# A nanobody against a bacterial dehydratase

The surface this nanobody covers is made of β-strands and their neighbouring loops, with helical residues at the rim, and it mixes acidic side chains with aliphatic and aromatic ones. It belongs to the target, a putative pterin-4-alpha-carbinolamine dehydratase from *Zhouia amylolytica*.

Target sequence: MSILSEDLIKIKLQELEYWDYIDGALHTSLDFKSFRDAFAMMTRIAFEAEAQNHHPDWSNVYNNLSIKLFTHDAGGVTEKDIKMATSIENIIKGE

Starting nanobody: DVQLQASGGGSVQAGGSLRLSCVASQNISSFSTIGWYRQVPGSQRERVALIYGDTIEHAGSVEGRFTISRDNAKNSIYLQMNNLKPEDSAVYYCRARKQIKYWGQGTQVTVSS

This is the structural model for those sequences.
């Protein structure tokens, strides 16, 4: 599993609306109408993370969900992170 | 539904300075990232500078010459551009992201040698 270069990451993120590369990781912050909606979204993401065996570093406060993706074993962003970010974006857009 | 208006571009000789401004239609403190990008015709947009919380990042090509800042009271994002070079000529776009990315209309910067 190899770390992607910063240039390559930025190119891949041009096709994603929700993600930025910041401080060595992929980041997004989502606001929902309610805690119920935020938690429901977390649940859908959790199933996808389990399916990919790749889990986000995330936090939820009331209606906000902040998600950070990076690959701990690699010490940076890998293709696993890009794949998960893409999947999450598809889940968000499908709602 | 978020509008960003960029201004401050123009023509300047190499070595000169310009200050770009971007005014947002919503409170900029609510955005998770704010930044400046630039684009030369025929190329993809490249990130010039970004603010995320207390973190400020500048592209290596502009490090030490450009400074991004913001003024929450004026809903404004700035890019101070010093020691400009001909290769800095581009259309400069401000960008903000709350959830998705919102772009300004761009402002032309032209640096003559």
């Amino acid at each position: 599993m190899s770390i992607l270069s910063e240039d390559l990451i930025k190119i891949k993120l041009q096709e994603l609306e929700y993600w930025d590369y910041i401080d060595g990781a992929l980041h997004t912050s989502l606001d929902f109408k309610s805690f119920r909606d935020a938690f429901a979204m977390m649940t859908r993401i959790a199933f996808e993370a389990e399916a990919q065996n790749h889990h986000p570093d995330w936090s939820n406060v009331y209606n906000n969900l902040s998600i950070k993706l990076f690959t701990h074993d690699a010490g940076g962003v890998t293709e696993k992170d890009i794949k998960m970010a893409t999947s999450i974006e598809n889940i968000i857009k499908g709602e | 539904d978020v509008q960003l208006q960029a201004s401050g571009g123009g023509s300047v000789q190499a070595g000169g300075s310009l200050r770009l401004s971007c005014v947002a239609s919503q409170n900029i403190s609510s955005f998770s990232t704010i930044g400046w990008y630039r684009q030369v015709p025929g190329s993809q947009r490249e990130r010039v500078a970004l603010i995320y919380g207390d973190t400020i990042e500048h592209a290596g090509s502009v490090e030490g010459r450009f400074t991004i800042s913001r003024d929450n009271a004026k809903n404004s994002i700035y890019l101070q551009m010093n020691n400009l070079k001909p290769e800095d000529s581009a259309v400069y776009y401000c960008r903000a992201r709350k959830q998705i990315k919102y772009w300004g209309q761009g402002t032309q910067v032209t640096v003559s040698s």

All structures and binding outcomes here are computer predictions, not measurements. Residues are numbered sequentially along each chain, without an antibody numbering scheme. Every mutation is in the binder and is made on the current lead, the best design so far.

## CDR2 and CDR1

Q: Does Y52F disrupt the binder's predicted association with the target?

A: No, association is promoted in the model, and this design becomes the current lead. In CDR2, Y52 rests against target I22 and H27 and hydrogen-bonds to H27. Phenylalanine gives up that bond but keeps both neighbours, which suggests that the ring matters here and the hydroxyl is dispensable.

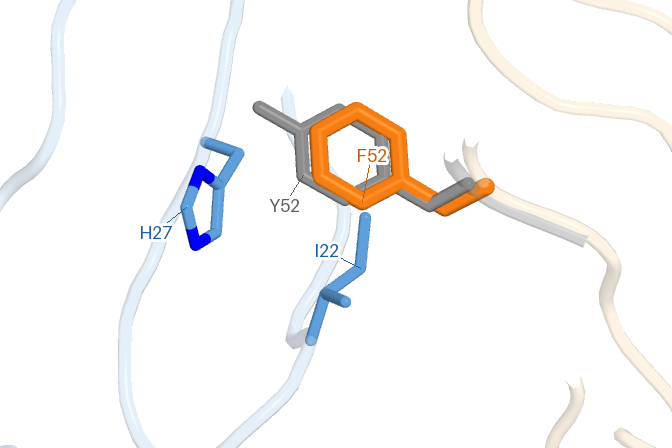
Y52F beside target I22 and H27, with the old side chain gray, the new one orange and target residues blue. Each close-up shows one of several predicted models, with close polar atoms joined by dashes; the text follows the consensus of the predictions, so the two can differ.

Q: In what direction, if any, would S30I move binding?

A: Predicted binding stays about where it is, and the lead is unchanged. Neither serine nor isoleucine at this CDR1 position makes lasting contact with the target, so the added hydrocarbon probably has nothing to cover.

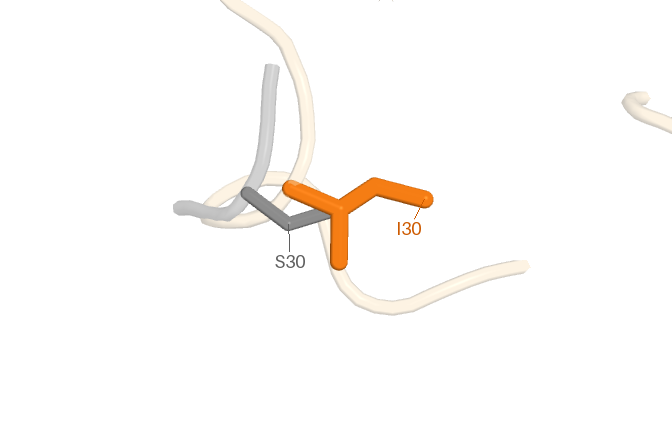
S30I, with no target residue near enough to be drawn.

## CDR3 and CDR1 over the strands

Q: Does the R95T variant enhance binding to the target?

A: No, it greatly reduces predicted binding. R95 in CDR3 forms a salt bridge with target D20, whereas the variant cannot be placed reliably on the target. Threonine is short and neutral, so losing that charge pair is the likely cause.

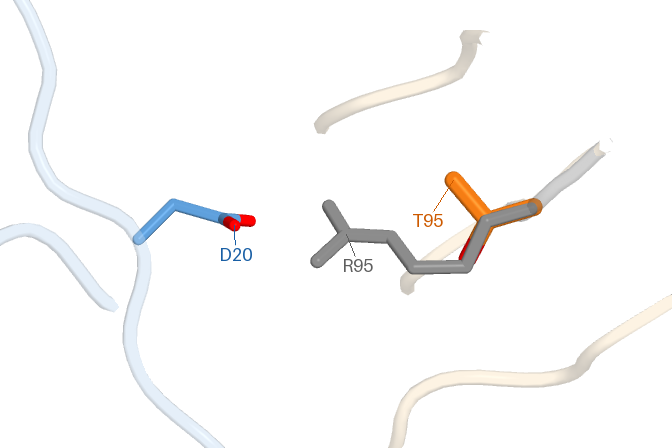
R95T laid onto the lead's pose, with target D20.

Q: Is it correct to say that K98Y outperforms the current lead?

A: No, it is predicted to underperform by a wide margin. K98 in CDR3 only grazes target S29, and the tyrosine variant has no dependable bound structure. So slight a contact does not explain so large a loss, though an effect on loop shape is possible.

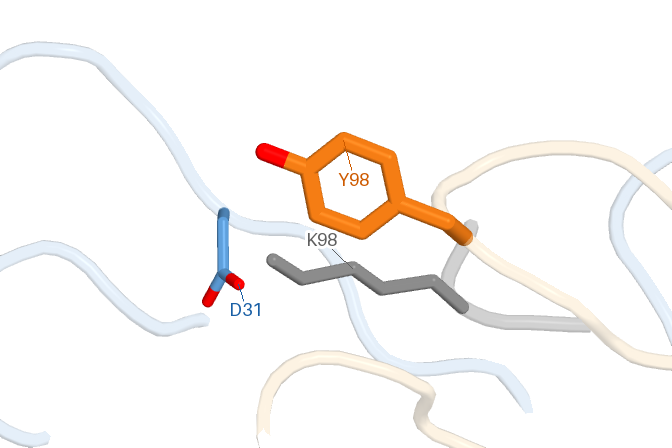
K98Y shown with target D31.

Q: If the current lead acquires T33D, which way would binding move?

A: Sharply downward, the model predicts. T33 in CDR1 hydrogen-bonds to target D20, and with aspartate no convincing complex emerges. The mutation would put one carboxylate next to another, probably turning a favourable polar contact into repulsion.

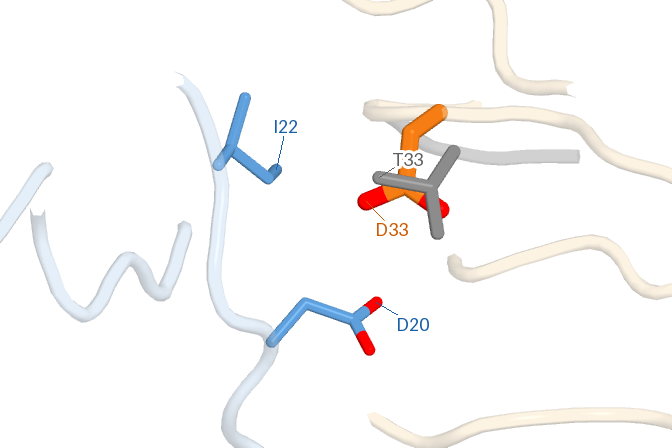
T33D shown with target D20 and I22.

## The CDR2 and CDR3 flanks

Q: Does E57H disrupt association with the target?

A: Yes, predicted association weakens. E57 in CDR2 hydrogen-bonds to the backbone of target D23, although it lies near the like charge of target E6. Histidine instead leans on target I22. Elsewhere, binder R97 gains a hydrogen bond to target T28, binder R45 loses its backbone bond to target Q14, and binder R47 is no longer near target K10. The lost bonds may outweigh the gains and the relief from repulsion.

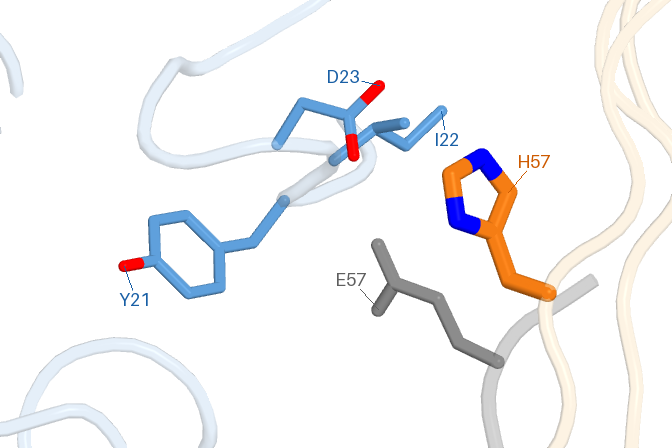
E57H shown with target Y21, I22 and D23.

Q: In what direction, if any, would I100Q move binding?

A: In neither; computed binding holds about level, and the lead keeps isoleucine. I100 in CDR3 lies against target E17 and Y18. Glutamine stays against Y18 and adds a hydrogen bond to it but leaves E17, apparently an even trade.

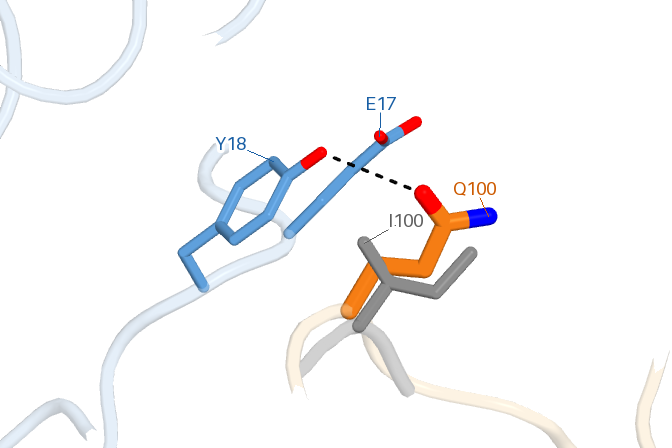
I100Q shown with target E17 and Y18.

Q: Does combining L50R, E57K, K98R and I100L enhance binding?

A: No, predicted binding falls steeply. In the lead, these positions respectively meet target I22, the D23 backbone, S29 (faintly), and E17 and Y18. The variant finds no reliable placement. A charged arginine against hydrophobic target I22 is one plausible problem, but the four effects cannot be separated.

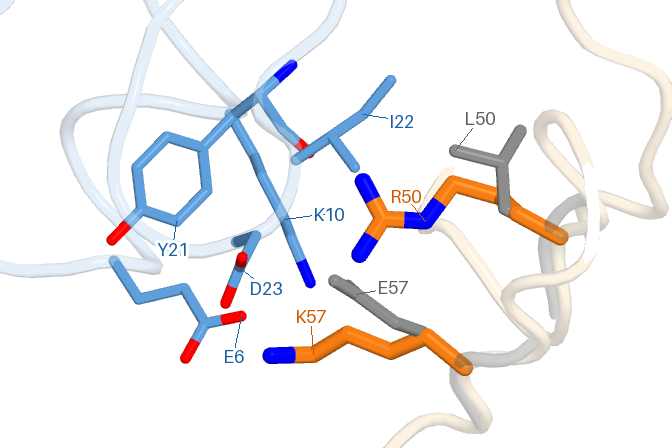
E57K and L50R laid onto the lead's pose, with target E6, K10, Y21, I22 and D23.

Q: Is it correct to say that I100M outperforms the current lead?

A: No, predicted performance is on par, and the lead stands. Methionine touches target E17 and Y18 just as isoleucine does. Together with the glutamine result, this suggests that binder position 100 tolerates varied chemistry.

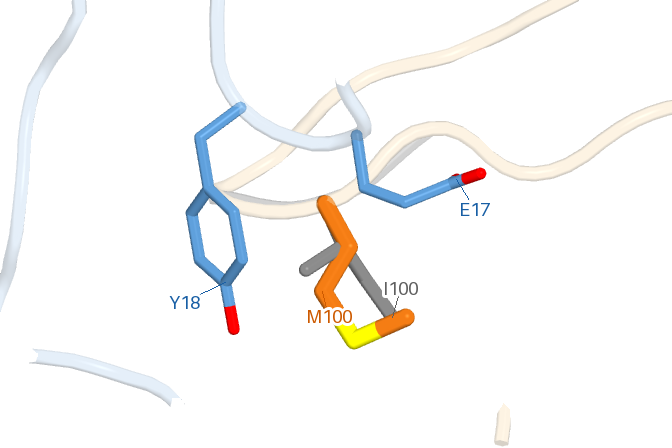
I100M shown with target E17 and Y18.

## Around target D20 and I22

Q: Supposing the lead acquires R95K, which way would binding move?

A: Far downward, by prediction. Lysine still forms the salt bridge with target D20, so the contacts alone do not explain the drop. Since threonine also fares badly, the position may need arginine's reach and its flat guanidinium group, which can donate several hydrogen bonds.

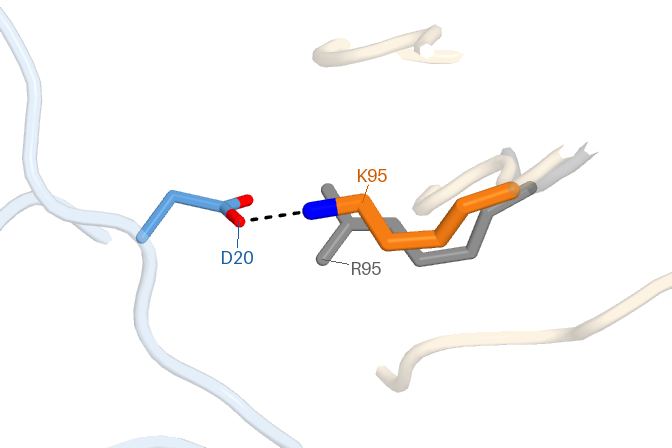
R95K shown with target D20.

Q: Does L50A disrupt association with the target?

A: Yes, modelled association is severely disrupted. L50 in CDR2 nestles against target I22, while the alanine variant has no trustworthy bound arrangement. A lone methyl group is probably too small to maintain this hydrophobic contact.

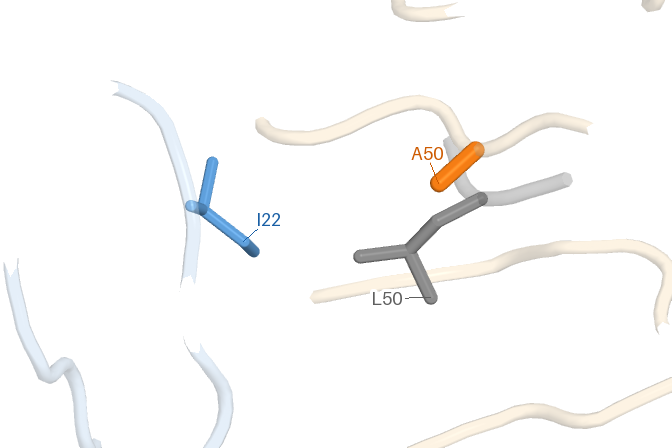
L50A shown with target I22.

Q: In what direction, if any, would T55I move binding?

A: Upward in the prediction, and this design becomes the current lead, retaining Y52F. T55 in CDR2 has no consistent partner, but isoleucine settles against target I22 and D23. It seems to extend the nonpolar patch formed by binder L50 and F52.

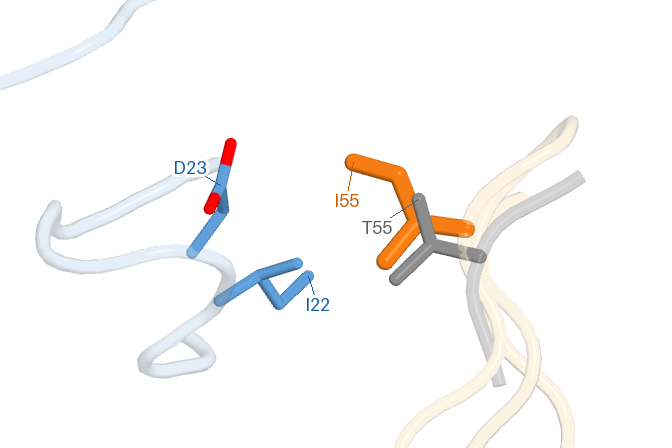
T55I shown with target I22 and D23.

## Across the CDR loops

Q: Does the design with S30I, T33S, Q99R and I100G enhance binding?

A: Yes, it greatly enhances predicted binding, and all four mutations join the current lead. In CDR1, I30 remains without a steady partner, and S33 keeps threonine's hydrogen bond to target D20. In CDR3, R99 lies against target Y18 and L30 and bonds to the D31 backbone, as glutamine does. G100 gives up isoleucine's packing and only brushes target E17.

New packing appears elsewhere: binder S32 meets target S29, binder L50 meets target D20, and binder F52 meets target T28. Binder E57 is no longer near the like charge of target D23, while hydrogen bonds from binder R45 to target Q14 and from binder R97 to the target Y18 backbone disappear. The loops may be seating more snugly on the strands, but no single mutation can take the credit. Only S30I has been tried alone, with little effect.

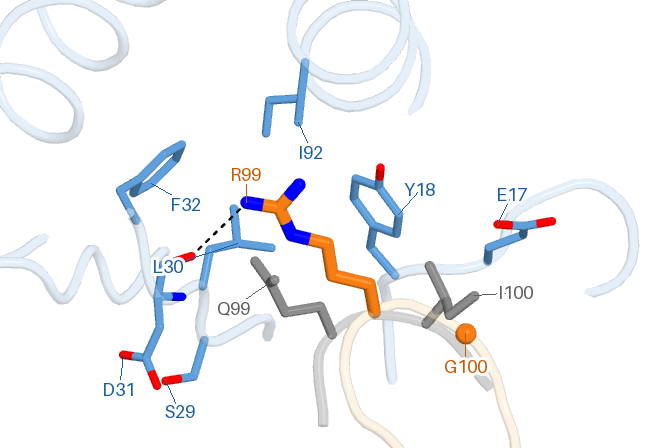
Q99R and I100G shown with target E17, Y18, S29, L30, D31, F32 and I92.

Q: Is it correct to say that the design with I34L, E57D, H58Y and K101A outperforms the current lead?

A: No, it is predicted to underperform badly. Binder positions 34 (CDR1) and 58 (CDR2) have no stable target contact before or after. K101 in CDR3, which bonds to the target backbone in the starting design, is already disengaged in this lead, and alanine merely skims target E17. The shorter D57 still touches target I22 but loses the bond to the D23 backbone.

Binder F52 also parts from target T28 and S29, and binder R97 swaps its bond to the target E17 backbone for one to Y18. The lost D23 bond echoes E57H, though its share of this decline is unknown.

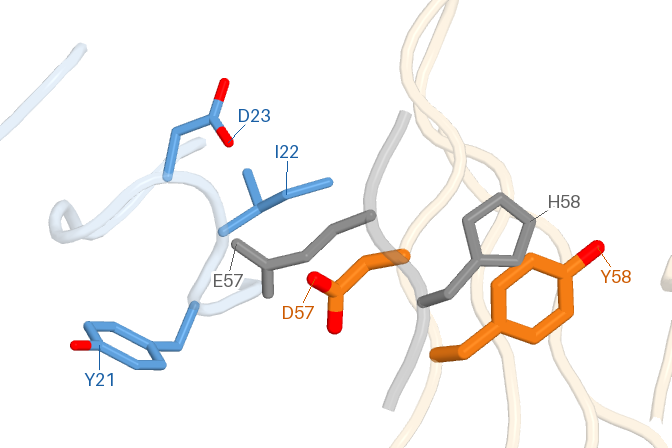
E57D and H58Y shown with target Y21, I22 and D23.

Q: If the lead acquires S32G, F52T, R97K and R99Q, which way would binding move?

A: Steeply downward, according to the model. In the lead, S32 touches target S29, and F52 spans target I22, H27, T28 and S29. Binder R97 pairs with target D20, and binder R99 covers target Y18 and L30. The variant yields no credible complex. Shrinking all four side chains probably weakens contacts in every CDR, so the result says little about R99Q alone.

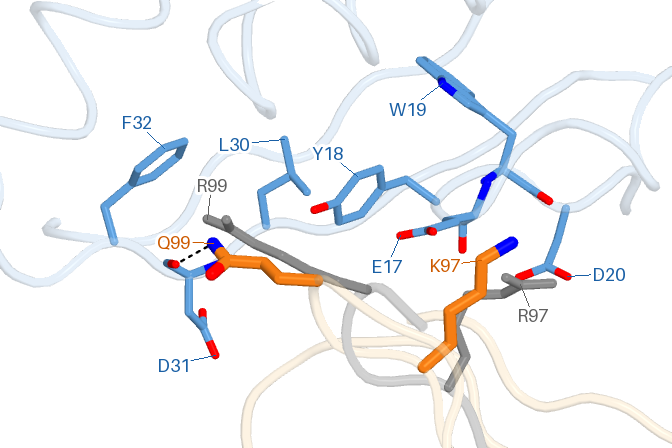
R97K and R99Q shown with target E17 to D20 and L30 to F32.

## Side chains facing the strands and adjoining loops

Q: Does L50T disrupt association with the target?

A: Yes, computed association is weaker. Binder L50 now contacts both target D20 and I22, whereas threonine reaches only I22. Framework residue R47 loses its hydrogen bond to the target Y21 backbone and its proximity to target K10, and binder E57 comes near the like charge of target D23. A shorter, more polar side chain seems to fill this space less well.

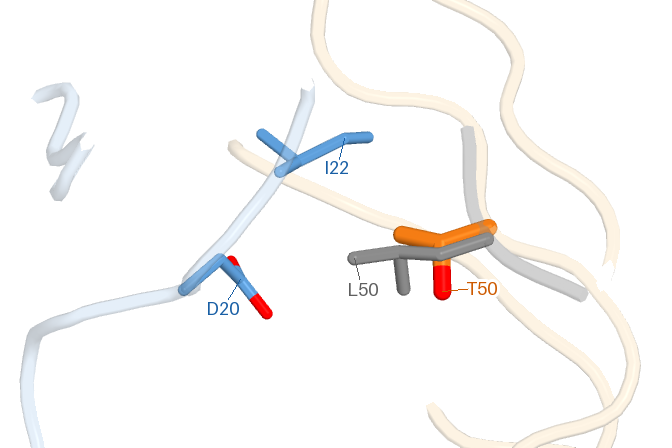
L50T shown with target D20 and I22.

Q: In what direction, if any, would S33F, F52E, R97I and R99T together move binding?

A: Far downward in the model. No reliable bound structure remains to inspect. The mutations remove the hydroxyl and the positive charge that binder S33 and R97 offer target D20, put an acid where a ring covers target I22, and shorten the side chain over target Y18 and L30. Any of these could contribute.

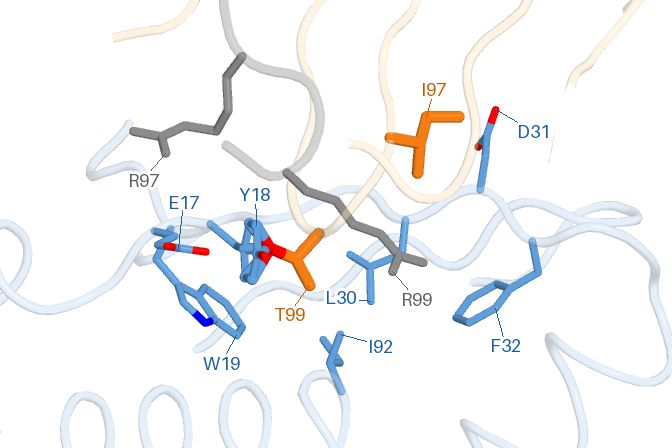
R99T and R97I shown with target E17 to W19, L30 to F32, and I92.

Q: Does the L50S variant enhance binding?

A: No, it sharply reduces expected binding. Leucine sits against target D20 and I22, but with serine the binder's placement becomes uncertain. Alanine and serine both cost more than threonine, which suggests that side-chain bulk matters at binder position 50.

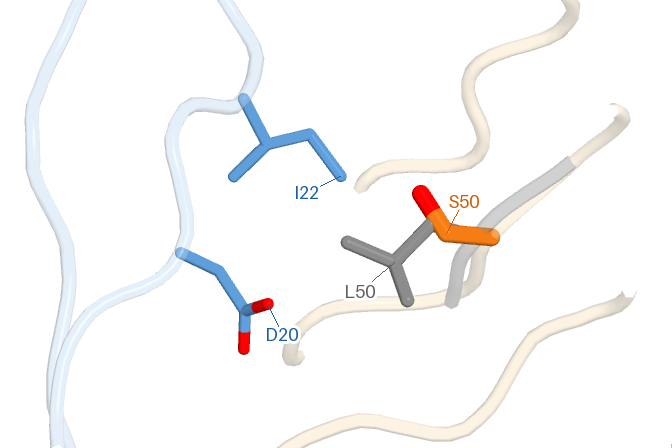
L50S laid onto the lead's pose, with target D20 and I22.

Q: Is it correct to say that R97Y outperforms the current lead?

A: No, its predicted binding falls far short. R97 in CDR3 forms a salt bridge with target D20, lies along Y18 and D20, and hydrogen-bonds to the backbone of target E17 and W19. The tyrosine variant has no well-defined position on the target. A rigid, neutral ring presumably cannot supply the same mix of charge, reach and hydrogen-bond donors.

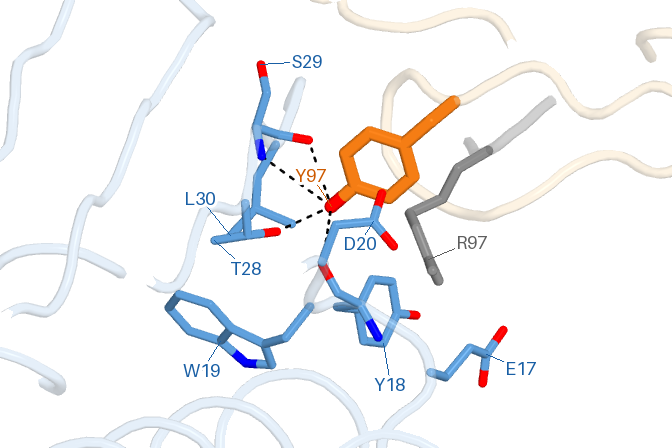
R97Y shown with target E17 to D20 and T28 to L30.

## The whole interface

The best design overall carries S30I, T33S, Y52F, T55I, Q99R and I100G. It is predicted to bind far better than the starting nanobody, and its interface is modelled with confidence.

Final nanobody: DVQLQASGGGSVQAGGSLRLSCVASQNISIFSSIGWYRQVPGSQRERVALIFGDIIEHAGSVEGRFTISRDNAKNSIYLQMNNLKPEDSAVYYCRARKRGKYWGQGTQVTVSS

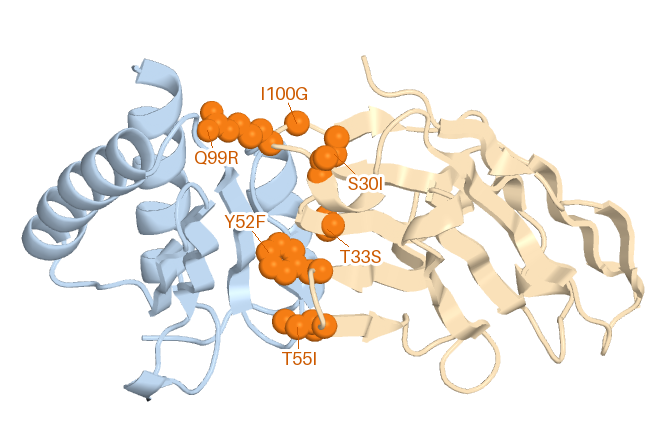
The final complex, with the target pale blue, the binder pale orange and side chains that differ from the start as orange spheres.

Around target D20, the predictions favour arginines at binder positions 95 and 97 and a small hydroxyl side chain at 33. Around target I22, they favour a hydrophobic cluster of binder L50, F52 and I55, with the phenylalanine extending across target H27 to S29, where binder S32 also makes contact.

Hydrogen bonds to the target backbone complete the modelled interface, from binder R47 to target Y21, binder E57 to target D23, and binder R99 to target D31. Binder positions 30 and 100 appear comparatively tolerant.

The predictions argue against an acid at binder position 33, a small residue at 50, histidine at 57, tyrosine at 97 or 98, and replacing R95, even with lysine.